# Mutating a nanobody against a bacterial DNA-binding protein

## The sequences and the site

The target, a DNA-binding protein from Actinomycetota or possibly one domain of it: MTSPRDRAGGGDLPSGIGRPATRALEQAGITTLAAVSRHSAKELLALHGLGPKAIRVLTESLGERGLGFRVEDFQGTTP

The starting binder, a nanobody of 121 residues: EVQLVESGGGLVQPGGSLRLSCAASGFTFGLYMSGWFRQAPGQEREFVAAIDITGVNADYSDSAEGRFTISRDNAKNTVYLQMNSLKPEDTGVYFCARQFLKLTGEILTVWGQGTQVTVSS

Predicted complex (target, then binder):
């Protein structure tokens, strides 16, 4: 019988983001790609353990499903 | 070093259309959000539109909604702003802004030099 811990950890997050990024997302309550898509890439990068590689993998996975990141106004209002 | 080249501005009559382009060249470590801003004479620079890296999600200012469409072609590393039903109030310098995620984790925002759009009879 497969251990529950092999399946505990969340929904459809891509394994390619790595364990630190997976933990960061799960601790923030983000366990699916649909939930990821409700956040901007900048917000996700602020999570401890989530870096540029994880963002690249999430970008690919979102695109495959016709999803994208949430868009915000650029926080820099002037050059 | 990333360089942005804006094009497509010009003089157009009210009700007309223009398509702005913003091509990025040089070092492109990871394109994220891209957007357009504009600045009319005597005004502060204002947000017009933004689009995420996948091209799926876009956001618009109230004045742009329904008339302007932002899009991107990642194969050409280019972002577009299709502007329809242009009004004199749309006159200004349009700036492309593009975000890049560096391998260090830093987000760098690069601005273009701007392209003039003039809407007048």
């Amino acid at each position: 019988m497969t251990s529950p811990r092999d399946r505990a950890g969340g929904g459809d997050l891509p394994s390619g983001i790595g364990r630190p990024a997976t933990r960061a997302l799960e601790q923030a309550g983000i366990t699916t790609l649909a939930a990821v898509s409700r956040h901007s890439a900048k917000e996700l990068l602020a999570l401890h353990g989530l870096g540029p590689k994880a963002i690249r993998v999430l970008t690919e996975s979102l695109g495959e499903r016709g999803l994208g990141f949430r868009v915000e106004d650029f926080q820099g209002t002037t050059p | 070093e990333v360089q942005l080249v804006e094009s497509g501005g010009g003089l157009v009559q009210p009700g007309g259309s223009l398509r702005l382009s913003c091509a990025a060249s040089g070092f492109t470590f990871g394109l994220y959000m891209s957007g357009w801003f504009r600045q009319a004479p005597g005004q502060e620079r204002e947000f017009v539109a933004a689009i995420d890296i996948t091209g799926v999600n876009a956001d618009y200012s109230d004045s742009a909604e329904g008339r302007f469409t932002i899009s991107r072609d990642n194969a050409k590393n280019t972002v577009y702003l299709q502007m329809n039903s242009l009004k004199p109030e749309d006159t200004g310098v349009y700036f492309c802004a593009r975000q890049f995620l560096k391998l260090t984790g830093e987000i760098l925002t690069v601005w273009g030099q701007g392209t003039q759009v003039t809407v007048s009879s």

All structures and binding changes here were predicted by computation, and none was measured. Numbering is sequential along each chain and follows no antibody scheme.

The site on the target combined helical residues, including Ala41, Lys42, Leu45, Pro52, Ile55 and Thr59, with a largely looped stretch from Gly66 to Pro79. In the starting model, the binder's CDR2 loop lay along target Gly66 to Phe69, where binder Asn57 hydrogen-bonded to the backbone. Binder Met33, Phe37, Ala97 and Gln99 gathered around target Phe74, while Leu101 of CDR3 rested against the target's Leu45, Pro52 and Ile55.

Each mutant was compared with the parent sequence, meaning the best design up to that point.

## G30F

The likely effect of G30F, in CDR1, was that binding got neither stronger nor weaker. Glycine had no stable contact, whereas phenylalanine reached target Pro52. Binder Leu103 replaced Leu101 against that proline, binder Tyr32 gained a hydrogen bond to target Glu72, and binder Asp59 left target Val71. These changes may have cancelled out, and the parent sequence was kept.

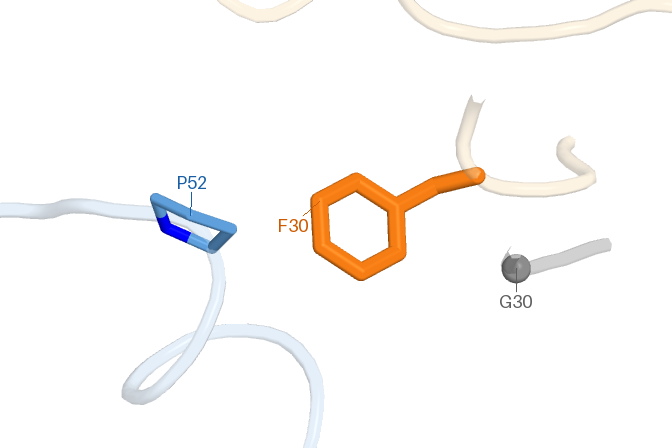
G30F beside target Pro52, with the old side chain in gray, the new one in orange and the target in blue. Each close-up shows one of several predicted models, with close polar atoms joined by dashes; the text goes by what most predictions agree on, which may be fewer bonds.

## M33K

With M33K, the binder was expected to bind less tightly. This CDR1 methionine had lain against target Val71, Glu72 and Phe74. The mutant could not be placed reliably, but a charged amine plausibly suited that largely nonpolar patch poorly, even with a glutamate nearby. Met33 stayed.

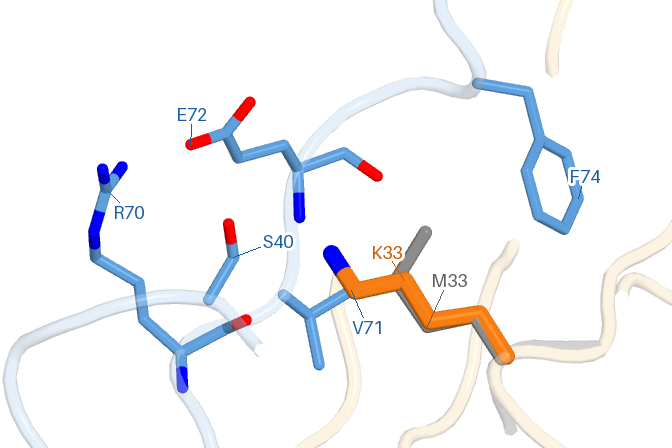
M33K laid onto the parent's pose, near target Val71, Glu72 and Phe74.

## T54N

The T54N mutant's predicted engagement with the target intensified. Threonine in CDR2 had simply leaned on target Gly68, while asparagine hydrogen-bonded to the backbone of target Thr59 and Leu67. An amide reaches farther than a threonine hydroxyl, which probably brought those groups within range.

Elsewhere, binder Tyr32 bonded to the backbone of target Ala41, binder Asp59 traded contact with target Val71 for a hydrogen bond to Gln75, and binder Phe37 reached target Thr77. Binder Ile53 left target Phe69. T54N entered the parent sequence.

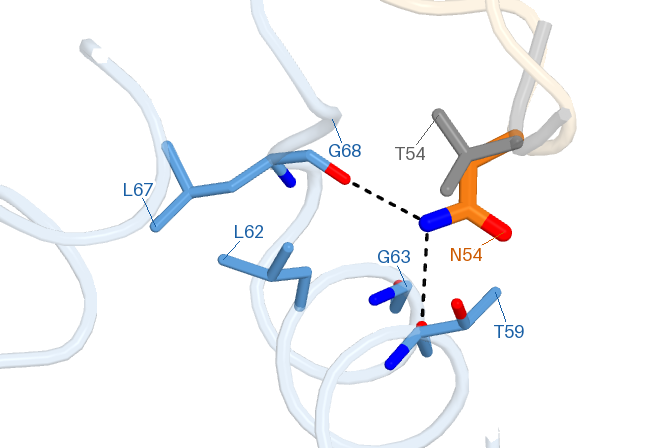
T54N among target Thr59, Gly63, Leu67 and Gly68.

## N54F

The predicted effect of N54F was much weaker binding. No dependable pose emerged, but a phenyl ring cannot form the hydrogen bonds that asparagine had made to the target backbone, and it may also have been too bulky. Asn54 was retained.

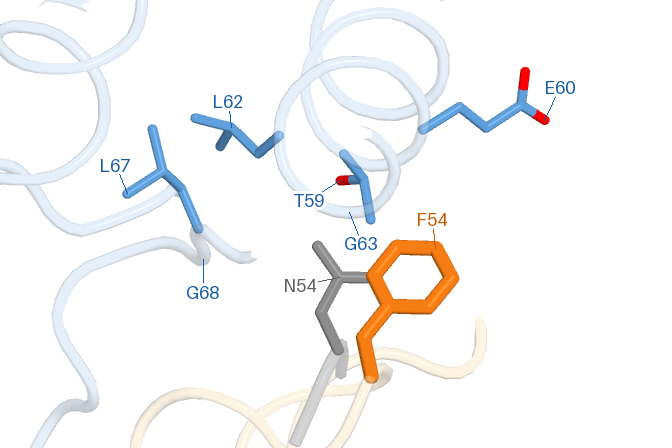
N54F with target Thr59, Leu62, Gly63 and Leu67.

## Q99A

With Q99A, the binder was expected to bind far less tightly. In the parent, this CDR3 glutamine touched target Phe74 and hydrogen-bonded to target Thr77. The mutant's placement was uncertain, though a lone methyl group would presumably have served neither role. The mutation was dropped.

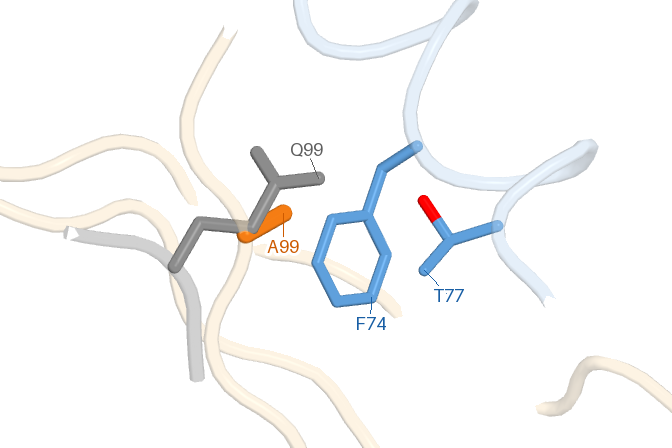
Q99A superimposed on the parent's pose, beside target Phe74 and Thr77.

## A58Y

The A58Y mutant's modelled engagement with the target faded. Both alanine and tyrosine at this CDR2 position only grazed target Val71, and binder Ala97 lost contact with target Phe74. The local contacts did not explain the decline, which may have been indirect. Ala58 remained.

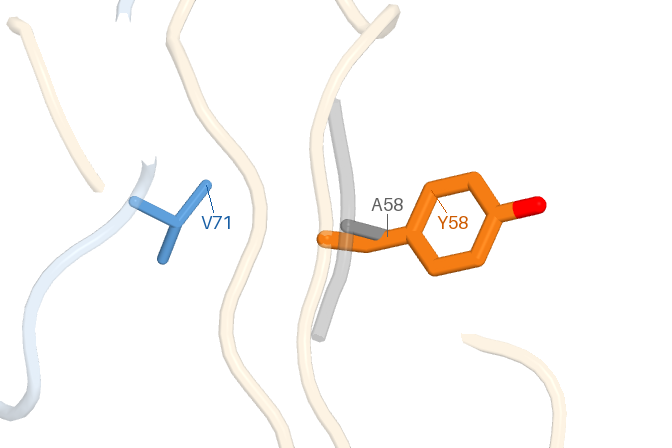
A58Y near target Val71.

## I51L

The likely effect of I51L was that binding got much weaker in the model. Ile51 of CDR2 had hardly met target Val71, and the mutant gave no trustworthy pose, so contacts offered no explanation. Moving the side chain's branch point may have disturbed the support beneath the loop. Isoleucine was kept.

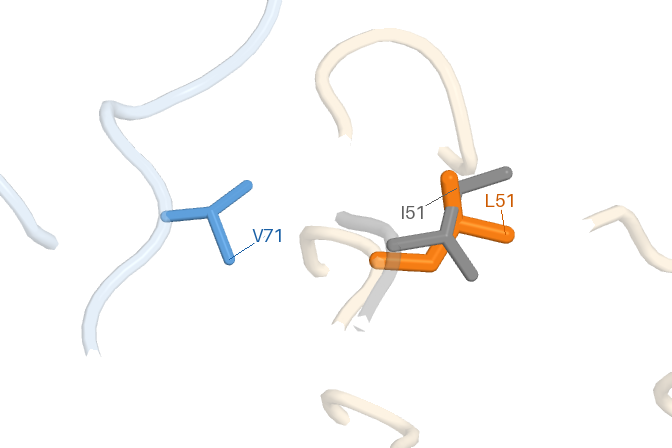
I51L with target Val71.

## A97L

With A97L, the binder was expected to bind less tightly. Both residues, at the base of CDR3, contacted target Phe74. However, binder Tyr32 lost its bond to the backbone of target Ala41, and binder Phe37 parted from target Thr77. The extra bulk perhaps nudged the partners out of register, and the parent sequence stood.

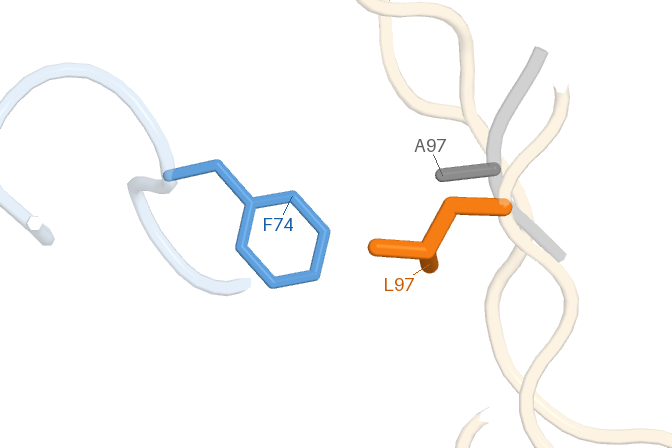
A97L beside target Phe74.

## N54M

The N54M mutant's predicted engagement fell sharply, and its position on the target was unresolved. Methionine is flexible where phenylalanine is rigid, yet both fared badly. Their shared lack of an amide suggested that hydrogen bonding to the target backbone mattered more here than filling space. Asn54 again stayed.

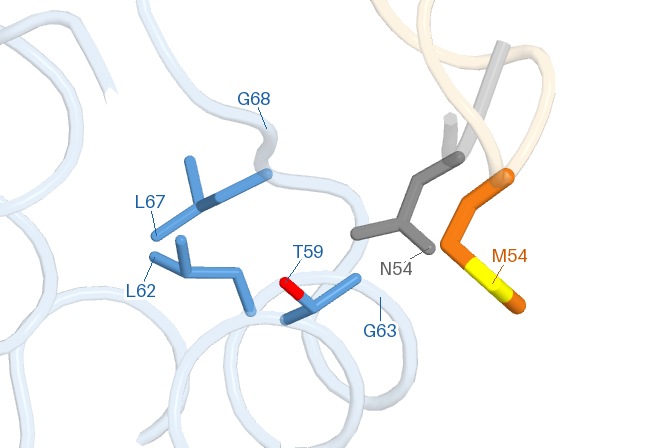
N54M among target Thr59, Leu62, Gly63 and Leu67.

## Y32L

The predicted effect of Y32L was that binding got stronger. Leucine in CDR1 preserved the contact with target Ala41 but gave up tyrosine's hydrogen bond to its backbone. Binder Gln99 gained a hydrogen bond to target Lys42, while binder Asp59 lost its bond to target Gln75. A smaller nonpolar side chain may have fitted better beside the alanine, since a hydrogen bond adds little if it merely replaces one to water. Y32L was carried forward with T54N.

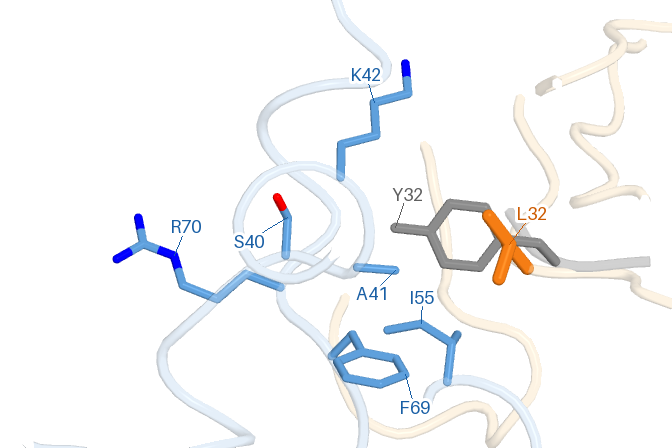
Y32L with target Ala41, Lys42, Ile55 and Phe69.

## G30F with Y32L and T54N

With G30F added to this parent sequence, the binder was expected to bind far more tightly. Glycine again had no lasting contact, but the ring now settled against target Arg56 and Thr59. Binder Phe29 withdrew from that arginine, binder Asp52 left target Gly68, and binder Ile107 reached target Leu45.

An aromatic ring can lie favorably along an arginine side chain, which may explain the gain. The same mutation had been neutral when it met target Pro52, so its value apparently depended on Y32L, T54N or both. G30F joined the parent sequence.

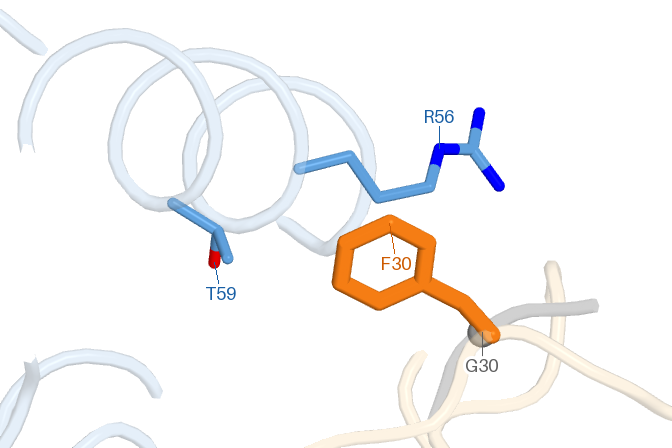
G30F beside target Arg56 and Thr59.

## Q99M

The Q99M mutant's computed engagement with the target faded. Methionine still touched target Phe74 but lacked the hydrogen bond to Thr77, and binder Thr109 and Trp111 separated from target Thr77 and Thr78, respectively. Together with Q99A, this suggested that both glutamine's length and its polar tip were useful. Gln99 was retained.

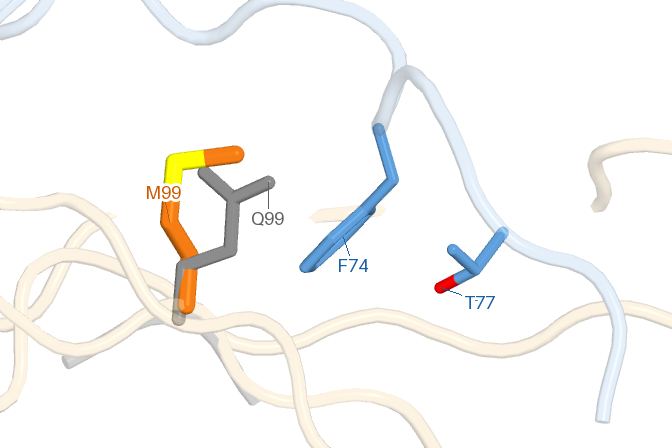
Q99M with target Phe74 and Thr77.

## G105L

The expected effect of G105L was much weaker binding. The CDR3 glycine had only brushed target Leu45 and Pro52, whereas leucine pressed against target Gly51 and Pro52. Binder Asp52 regained target Gly68, but binder Leu32 lost target Ala41 and binder Ile107 lost target Leu45. The loop may have needed glycine's small size or backbone freedom, and the mutation was discarded.

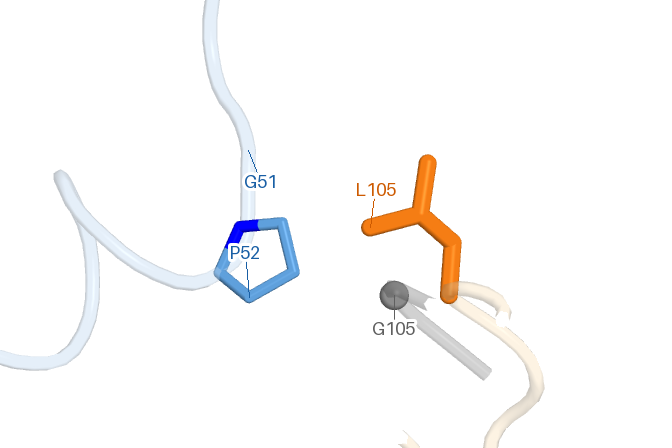
G105L next to target Gly51 and Pro52.

## D59N

With D59N, the binder was expected to bind far less tightly. This CDR2 aspartate had made only marginal contact with target Val71, Glu72 and Gln75. Asparagine moved against Val71, which binder Ala50 no longer touched, and target Thr77 lost both its bond to binder Gln99 and its contact with binder Thr109. Removing a negative charge near a glutamate might have seemed helpful, but the wider rearrangement possibly outweighed any relief. Asp59 stayed.

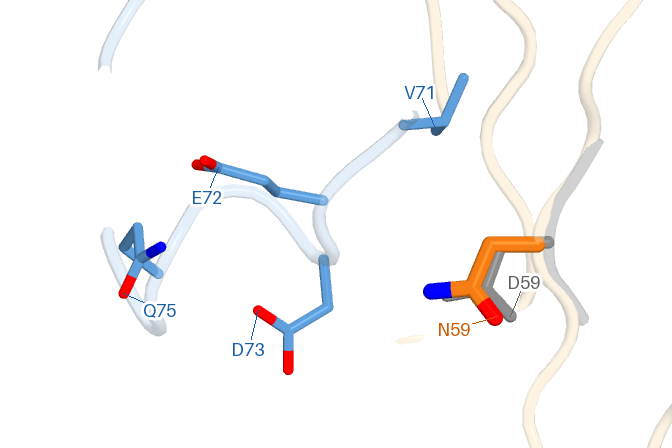
D59N with target Val71, Glu72, Asp73 and Gln75.

## L103D

The L103D mutant's predicted engagement with the target intensified. Leucine in CDR3 had scarcely reached target Pro52 and Arg56, while aspartate formed a salt bridge with the arginine. Pairing these charges probably more than repaid the lost contact between binder Ile107 and target Leu45. L103D was carried forward.

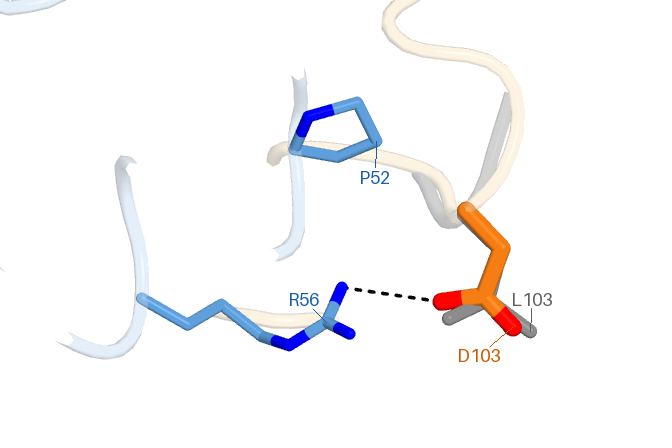
L103D near target Pro52 and Arg56.

## S34Y

The predicted effect of S34Y was that binding got weaker. Serine in CDR1 had skimmed target Phe74, and tyrosine found no consistent partner. Binder Phe47 and Ala50 lost target Phe74, and binder Phe37 lost target Thr77. New contacts from binder Phe47 to target Asp73, and from binder Ile107 to target Lys42 and Leu45, apparently did not compensate. The large ring may have distorted the pocket for target Phe74, and Ser34 remained.

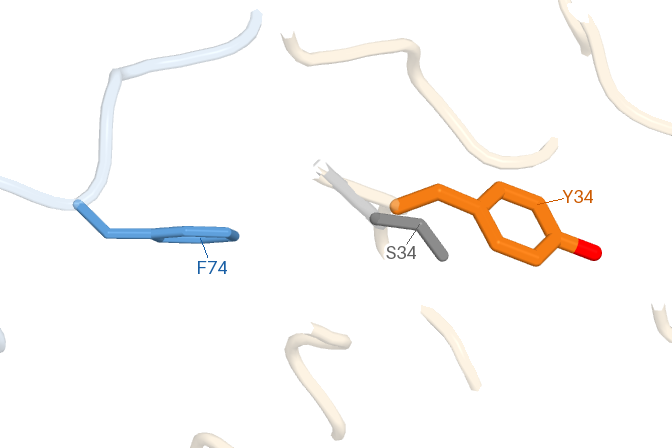
S34Y with target Phe74.

## The resulting design

The best design carried G30F, Y32L, T54N and L103D, and was predicted to bind far more strongly than the start.

Its sequence: EVQLVESGGGLVQPGGSLRLSCAASGFTFFLLMSGWFRQAPGQEREFVAAIDINGVNADYSDSAEGRFTISRDNAKNTVYLQMNSLKPEDTGVYFCARQFLKDTGEILTVWGQGTQVTVSS

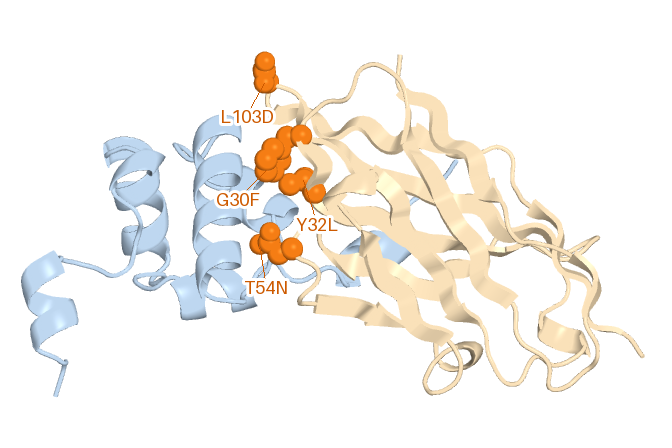
The whole final complex, with the target pale blue, the binder pale orange and the side chains changed by G30F, Y32L, T54N and L103D as orange spheres.

## What this target wanted from a binder

The predictions favored a close-fitting, mostly nonpolar pocket for target Phe74, built from binder Met33, Phe37, Phe47, Ala50 and Ala97. Binder Gln99 completed it while hydrogen-bonding to target Lys42 and Thr77. In CDR2, they favored a short amide at position 54, which bonded to the target backbone alongside binder Asn57.

On the target's helices, the preferred design placed binder Leu32 against Ala41 and kept binder Leu101 on the patch formed by target Leu45, Pro52 and Ile55. Target Arg56 was best served by a carboxylate at binder position 103 and an aromatic ring at position 30, the latter helping once Leu32 and Asn54 were present.

The predictions disfavored lysine at binder position 33, large nonpolar residues at 54, loss of the amide at 99, and added bulk at 34, 58, 97 or 105. They also favored leaving binder Ile51 and Asp59 alone, since even conservative mutations at these lightly contacting positions carried large predicted costs.